# Designing a minibinder against a phage tail protein

The target is a phage tail protein from Pseudomonadota, or possibly one domain of it.

Target sequence: MDLDFVIGRLKAATTGFKAIGGAADMDAALAGAVTVPSAFVIPLADQASEQAHTGTYDETDLNEFGVVLAVSNLRDTRGAAALATLAPIRAQVRGALAGWVPDEDTGEPVTKVRGQLLRFDGDGRLWWIDRFVWKSFYRSNP

The site spans a helical stretch from A80 to R90, strands carrying Q116 to D121, L126 and W128, and the loop residues R78, G79 and R114. A 64-residue minibinder meets it mainly through its second and third helices.

Starting binder sequence: SNLSFKSPEEIYDYIKRFFEERGLDIEENRDFIRQILDDFAKGKKDEAVEKVRLLLEAMEEFNN

Predicted structure:
Amino acid sequence: MDLDFVIGRLKAATTGFKAIGGAADMDAALAGAVTVPSAFVIPLADQASEQAHTGTYDETDLNEFGVVLAVSNLRDTRGAAALATLAPIRAQVRGALAGWVPDEDTGEPVTKVRGQLLRFDGDGRLWWIDRFVWKSFYRSNP
Amino acid sequence: SNLSFKSPEEIYDYIKRFFEERGLDIEENRDFIRQILDDFAKGKKDEAVEKVRLLLEAMEEFNN
């Protein structure tokens, strides 16, 4: 799944991130030192839900992607300050993506689903993910 | 609030009850809960308790 359009949207519609990237950028950040705050757009799932019955192939893909947010508050071994830092950042991402229609031909909005806490290290680094879904359409006969 | 737990099962049951009361899905959070239980099993009980508080606070704050 190509998520460059989501990364572009976040770059255009948010402020304050030191980095906004994709899965390869997240892998690099995990292997080295992550700069915070950062956002990483990653693929989660997609699944075809419809198929043609009359000699064309039609498919509705339900695409799930995540926006992984990394924040840190040095000396915050309990995480409360990291959550306070995370809240306005999450609000920006939700404002940029929830209800946004990437392809006006389809009119299908991005919708937010439940988020999760991914990781909290004792040095105050917190990783959160918000998950989003978006319908796209594939047709073998343009 | 002052949380303490005698076993990993007690931690899991506490989290499960909190999630059920709020319509949250405990299975979606199994990886982070495993981190909590691992900390507890390694004797890092204070860290495990703080992660329980953090998880519950974050899930309530951000999924309402």
């Amino acid at each position: 799944m190509d998520l460059d359009f989501v990364i572009g949207r976040l770059k255009a519609a948010t402020t304050g991130f030191k980095a906004i990237g994709g899965a390869a950028d997240m892998d690099a950040a995990l292997a080295g030192a992550v700069t915070v705050p950062s956002a990483f757009v990653i693929p989660l799932a997609d699944q075809a839900s419809e198929q043609a019955h009359t000699g064309t192939y039609d498919e509705t893909d339900l695409n799930e992607f995540g926006v992984v947010l990394a924040v840190s508050n040095l000396r915050d071994t309990r995480g409360a300050a990291a959550l306070a830092t995370l809240a306005p950042i999450r609000a920006q991402v939700r404002g940029a993506l929830a209800g946004w229609v990437p392809d006006e031909d389809t009119g299908e909005p991005v919708t937010k689903v439940r988020g999760q806490l991914l990781r909290f290290d004792g040095d105050g680094r917190l990783w959160w993910i918000d998950r989003f879904v978006w319908k796209s359409f594939y047709r073998s006969n343009p | 609030s002052n949380l303490s737990f005698k076993s990993p099962e007690e931690i899991y049951d506490y989290i499960k009850r909190f999630f059920e009361e709020r319509g949250l899905d405990i299975e979606e959070n199994r990886d982070f809960i495993r981190q909590i239980l691992d900390d507890f099993a390694k004797g890092k009980k204070d860290e495990a308790v703080e992660k329980v508080r953090l998880l519950l606070e974050a899930m309530e704050e951000f999924n309402n």

All structures and outcomes here are computed predictions, with nothing measured in an assay. Each design makes substitutions in the binder and is compared with the template, meaning the best design so far.

## 1. Positions 53, 57, 59 and 61

Problem: What do R53->E, E57->Q, M59->Q and E61->Q do to the starting binder?

Solution: The modelled interaction gets stronger, and this design becomes the template. All these positions lie in helix 3. Q57 keeps the contact with target L83, Q61 grazes target L83 and A87, Q59 gives up methionine's contact with target W128, and position 53 stays clear. Binder Q35 moves its hydrogen bond from the backbone of target L118 to that of F120. Neutral glutamines may suit the nonpolar surroundings of L83 better than glutamates, but no substitution can be credited alone.

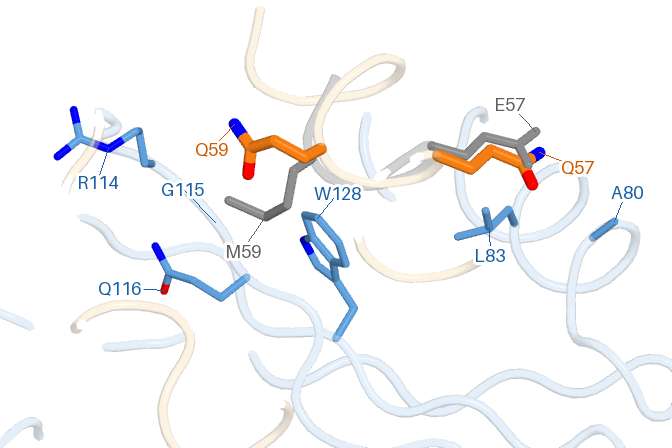
M59->Q and E57->Q near target L83 and W128, with old side chains gray, new ones orange and target residues blue. Dashes in these pictures mark polar contacts in a single prediction; only those that persist from model to model count as bonds in the text.

## 2. Positions 31, 32, 55 and 62

Problem: How does the template respond to D31->N, F32->W, L55->E and F62->L?

Solution: The modelled interaction gets much weaker, and the binder cannot be placed reliably. In the template, F32 in helix 2 lies along target L117 to F120, while F62 in helix 3 nestles among target L83, L86, A87, R90 and W128. Resizing both rings and putting a charge near target L117 could each disturb the fit.

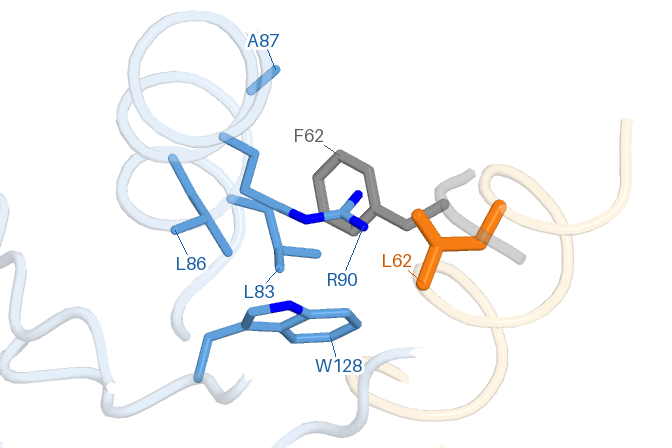
F62->L laid onto the earlier pose, among target L83, L86, A87, R90 and W128.

## 3. Positions 28, 32, 54 and 57

Problem: What follows from E28->K, F32->E, L54->I and Q57->R?

Solution: The result is a far weaker modelled interaction, with no dependable pose. The template's E28, in helix 2, forms a salt bridge with target R114, which lysine would be expected to repel. F32->E also trades a ring against nonpolar strand residues for a charge. The effects of I54 and R57 cannot be separated from these.

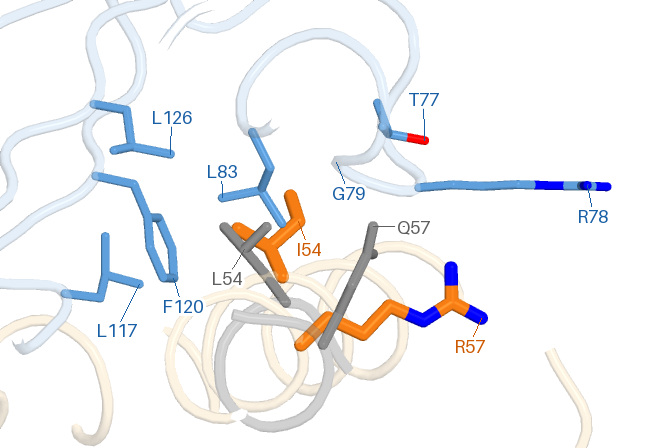
L54->I and Q57->R near target R78, G79, L83, L117 and F120.

## 4. Positions 28, 32, 55 and 62

Problem: Where do E28->K, F32->V, L55->I and F62->L lead?

Solution: The modelled interaction weakens sharply, leaving the binder's placement uncertain. V32 and L62 remain hydrophobic but are smaller than phenylalanine, so they probably cover less of the target's strand and helix. K28 again removes the acidic partner of target R114, which keeps the cause ambiguous.

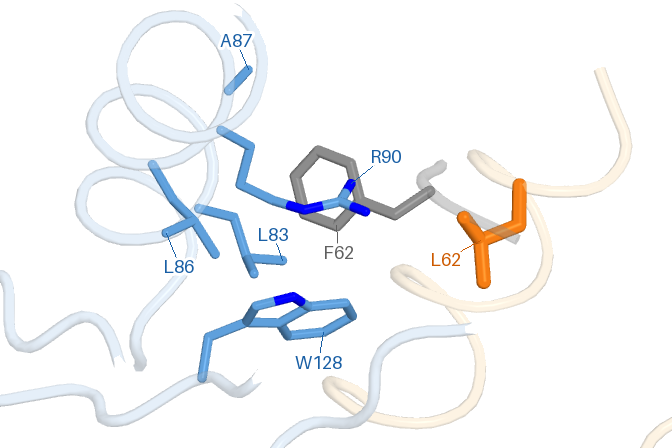
F62->L laid onto the earlier pose, beside target L83, L86, A87, R90 and W128.

## 5. Position 54

Problem: What does L54->N do by itself?

Solution: It makes the modelled interaction much weaker, and no trustworthy pose emerges. L54 in helix 3 sits against target G79, L83, L117 and F120. Asparagine is nearly as large but polar, and this patch likely offers its amide little to replace hydrogen bonds with water.

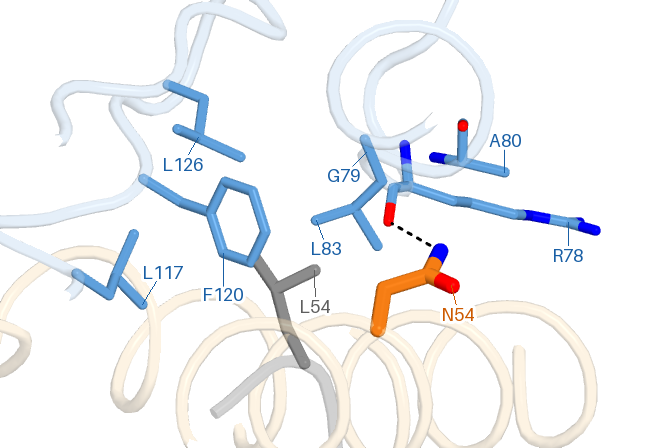
L54->N among target G79, L83, L117 and F120.

## 6. Position 50

Problem: What is the effect of E50->A?

Solution: The modelled interaction strengthens, so A50 enters the template. E50 in helix 3 forms a salt bridge with target R78, whereas alanine only brushes it. Binder E53 now pairs with R78 instead, and binder E28 regains a bridge to target R131. Alanine favors helices and may free R78 for a better-placed partner.

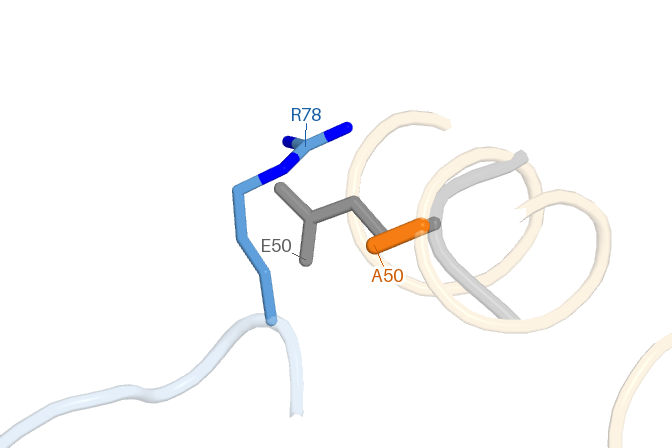
E50->A beside target R78.

## 7. Position 29

Problem: How does the design fare with N29->W?

Solution: The modelled interaction becomes far weaker, without a reliable pose. N29 in helix 2 only lightly contacts target Q116 and L117. A light contact need not mean spare room, and the bulky indole may hold the helix away from the strand.

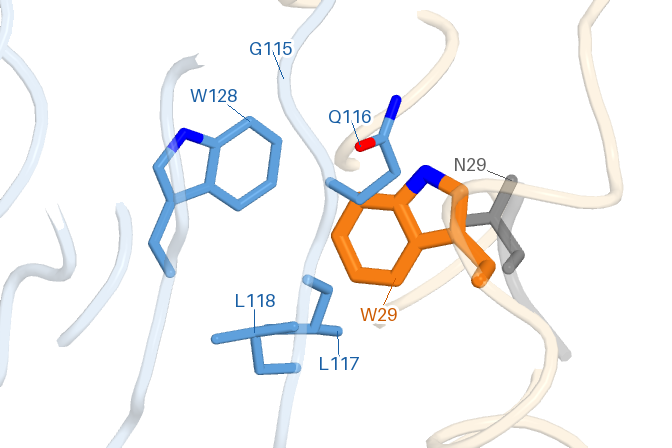
N29->W laid onto the earlier pose, near target Q116, L117 and W128.

## 8. Positions 24, 29, 50 and 54

Problem: What comes of L24->F, N29->Y, A50->E and L54->I?

Solution: A much weaker modelled interaction comes of them, and the pose is unresolved. The template's loop residue L24 rests on target R114. Besides enlarging it, this design puts another large ring at 29, undoes the favorable A50 and changes the branching at 54. Crowding at 29 would fit design 7, though the others may contribute.

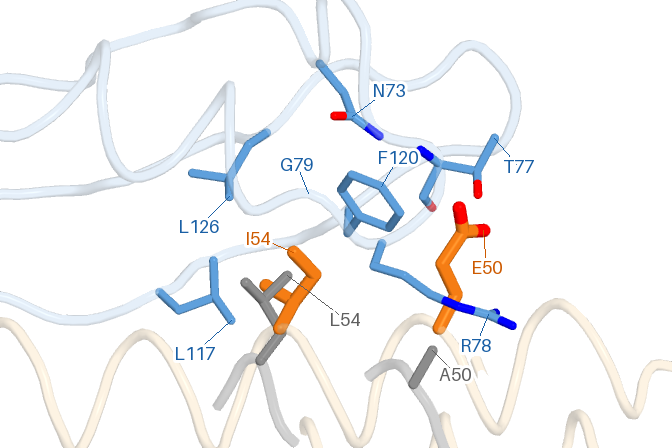
L54->I and A50->E near target R78, G79, L117 and F120.

## 9. Position 62

Problem: What happens with F62->L alone?

Solution: The modelled interaction gets considerably weaker. Leucine still reaches target R90 and W128 but loses L83, L86 and A87, and binder N63 lets go of target R114. Phenylalanine's broad ring apparently spans the gap between the target's helix and sheet in a way leucine cannot.

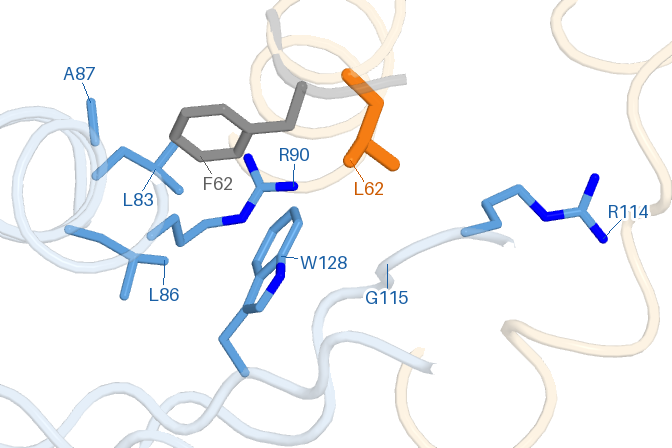
F62->L near target L83, L86, A87, R90 and W128.

## 10. Positions 1, 31 and 54

Problem: How do S1->A, D31->E and L54->E affect the template?

Solution: They weaken the modelled interaction greatly, and the binder finds no convincing placement. The template's S1 and D31 merely skim target R78 and L118, respectively. A charge at 54, facing target L83, L117 and F120, is the likeliest cause given design 5, although it is not isolated here.

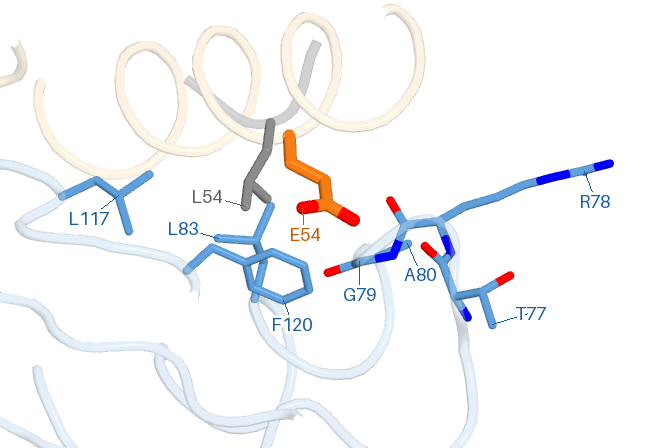
L54->E among target G79, L83, L117 and F120.

## 11. Positions 31, 35 and 57

Problem: What do D31->Y, Q35->E and Q57->F bring?

Solution: The modelled interaction is much weaker, with no reliable pose. Q35 in helix 2 lies against target R119 and hydrogen-bonds to the backbone of target F120. Glutamate cannot donate a hydrogen bond as glutamine can, which may matter here. The new rings could also crowd target L118 and L83.

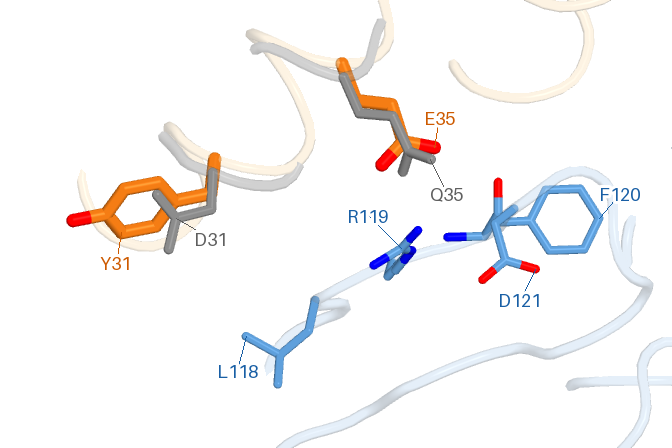
Q35->E and D31->Y along target L118, R119, F120 and D121.

## 12. Positions 53, 57 and 59

Problem: What is the outcome of E53->Y, Q57->M and Q59->D?

Solution: The modelled interaction weakens markedly, and the binder shifts. Y53 meets target L30 in place of the bridge to R78, M57 leaves target L83 for R119 and W127, and D59 makes no lasting contact. Losing the bridge while adding hydrophobic groups may draw helix 3 into a poorer arrangement.

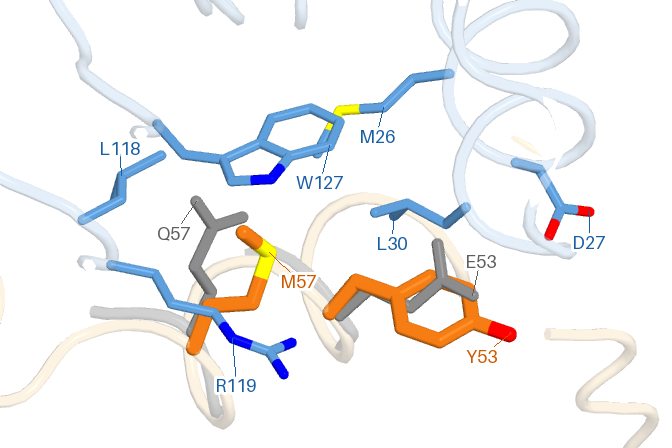
Q57->M and E53->Y near target L30, R119 and W127, with the old binder laid onto the new pose.

## 13. Positions 16, 31 and 56

Problem: How does the template change with K16->E, D31->I and L56->M?

Solution: The modelled interaction gets stronger, and all three substitutions carry forward. I31 in helix 2 settles against target L118, which aspartate only grazes. Positions 16 in helix 1 and 56 in helix 3 stay off the target. The new hydrophobic pairing is a plausible explanation, but indirect help from E16 or M56 remains possible.

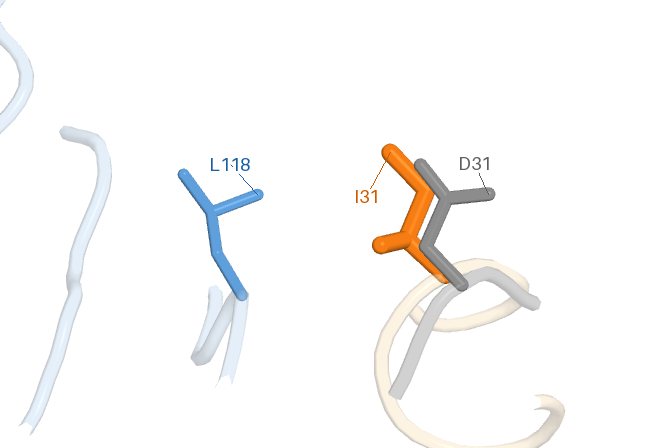
D31->I beside target L118.

## 14. Positions 1, 28, 53 and 63

Problem: What results from S1->D, E28->D, E53->R and N63->F?

Solution: The modelled interaction turns far weaker. D28 still bridges to target R114 and adds R131, F63 keeps the loop's contact with R114, and D1 stays clear. However, R53 loses the bridge to target R78, and binder N29 leaves target Q116. Placing a positive charge near R78 may contribute, but the contacts do not single out a cause.

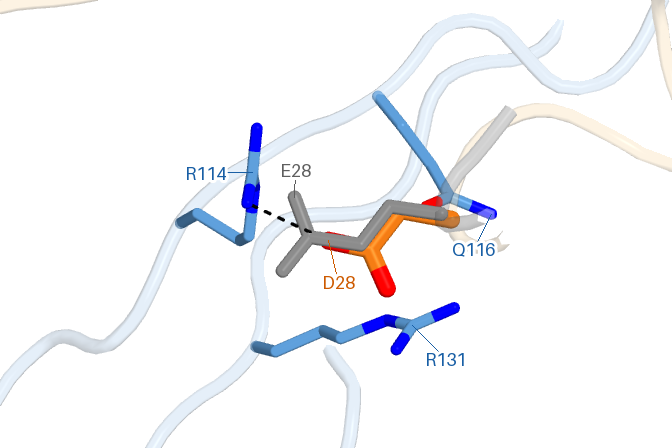
E28->D near target R114, Q116 and R131.

## 15. Position 55

Problem: What does L55->Y change?

Solution: It leaves the modelled interaction much weaker. Tyrosine in helix 3 contacts target L117 more fully than leucine does, yet binder E28 loses its bridge to target R114 and its close fit against Q116, gaining a backbone hydrogen bond there instead. The larger ring may nudge neighboring helix 2 out of position.

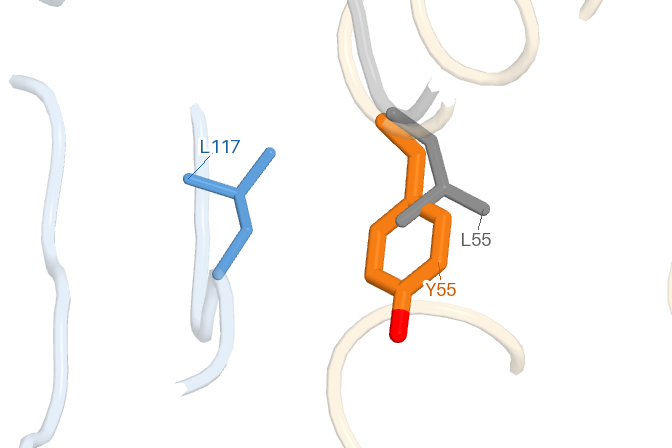
L55->Y beside target L117.

## 16. Positions 32, 50, 55 and 63

Problem: How do F32->L, A50->K, L55->N and N63->D play out?

Solution: The modelled interaction weakens steeply, and the pose becomes unreliable. L32 offers less surface to target L117 through F120, K50 puts a positive charge by target R78, and N55 brings a polar group near L117. Any of these could hurt, while the role of D63 near target R114 is unknown.

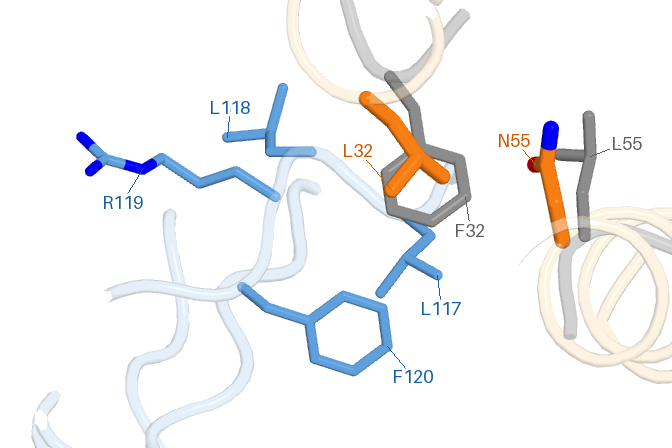
F32->L and L55->N along target L117, L118, R119 and F120.

## 17. Positions 1, 28 and 51

Problem: What happens with S1->E, E28->H and K51->Y?

Solution: The modelled interaction gets far weaker, with no credible placement. Histidine cannot replace the negative charge that E28 presents to target R114. K51 in helix 3 lies against target F120, where a rigid ring may fit less easily than a flexible chain. Neither effect is isolated.

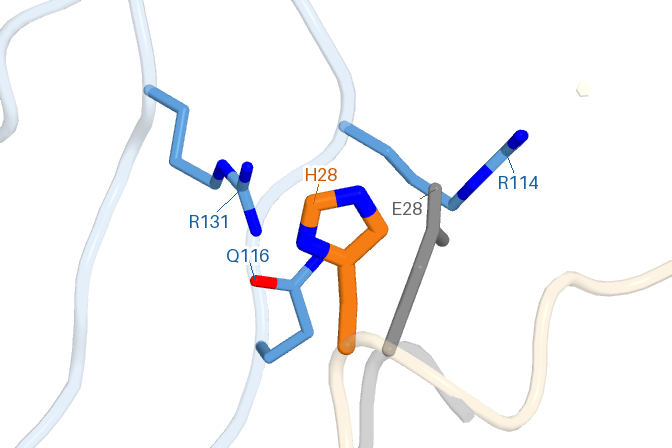
E28->H laid onto the earlier pose, near target R114, Q116 and R131.

## 18. Positions 54, 61 and 62

Problem: Where do L54->A, Q61->R and F62->Y leave the design?

Solution: They give a much weaker modelled interaction. A54 keeps target F120 but loses G79, L83 and L117. R61 rests on target L83 and A84, and Y62 hydrogen-bonds to the backbone of target L83 and A87 while losing L86. Binder I31 also leaves target L118. The new contacts apparently fail to offset the lost hydrophobic ones.

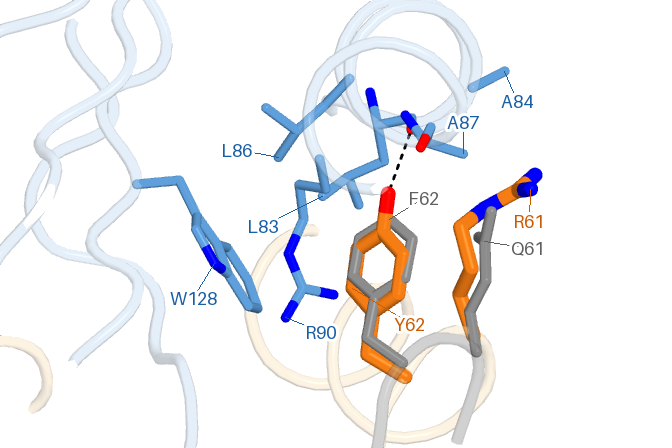
F62->Y and Q61->R near target L83, A84, A87, R90 and W128.

## The best design

Design 13 is the best overall, with a confidently predicted interface and a far stronger modelled interaction than the start. It carries K16->E, D31->I, E50->A, R53->E, L56->M, E57->Q, M59->Q and E61->Q.

Final binder sequence: SNLSFKSPEEIYDYIERFFEERGLDIEENRIFIRQILDDFAKGKKDEAVAKVELLMQAQEQFNN

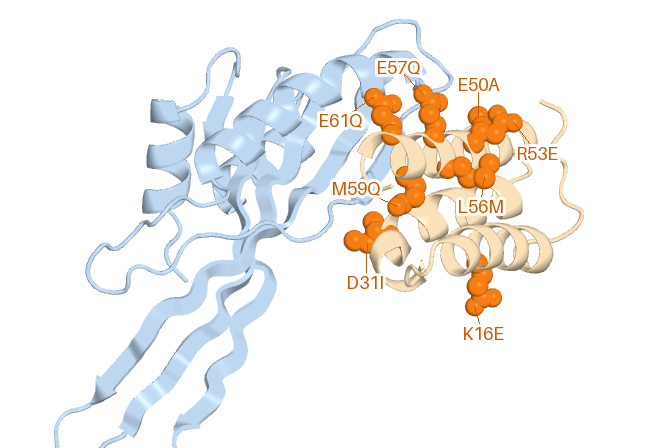
The final complex, with the target pale blue, the binder pale orange and side chains that differ from the start as orange spheres.

## What this target wants

The predictions favor a closely fitted hydrophobic center. The clearest needs are leucine at binder position 54, against target L83, L117 and F120, and phenylalanine at 62, between the target's helix and W128. With evidence only from combined substitutions, they also favor F32 along the strand and I31 against target L118.

Around that center, the favored binder has acids at 28 and 53 facing target R114 and R78, a small alanine at 50, glutamine at 35 bonding to the target backbone, and glutamines at 57 and 61 beside target L83.

The predictions argue against polar or smaller residues at 54, leucine at 62, large rings at 29 or 55 and, less certainly, positive charges facing the target's arginines.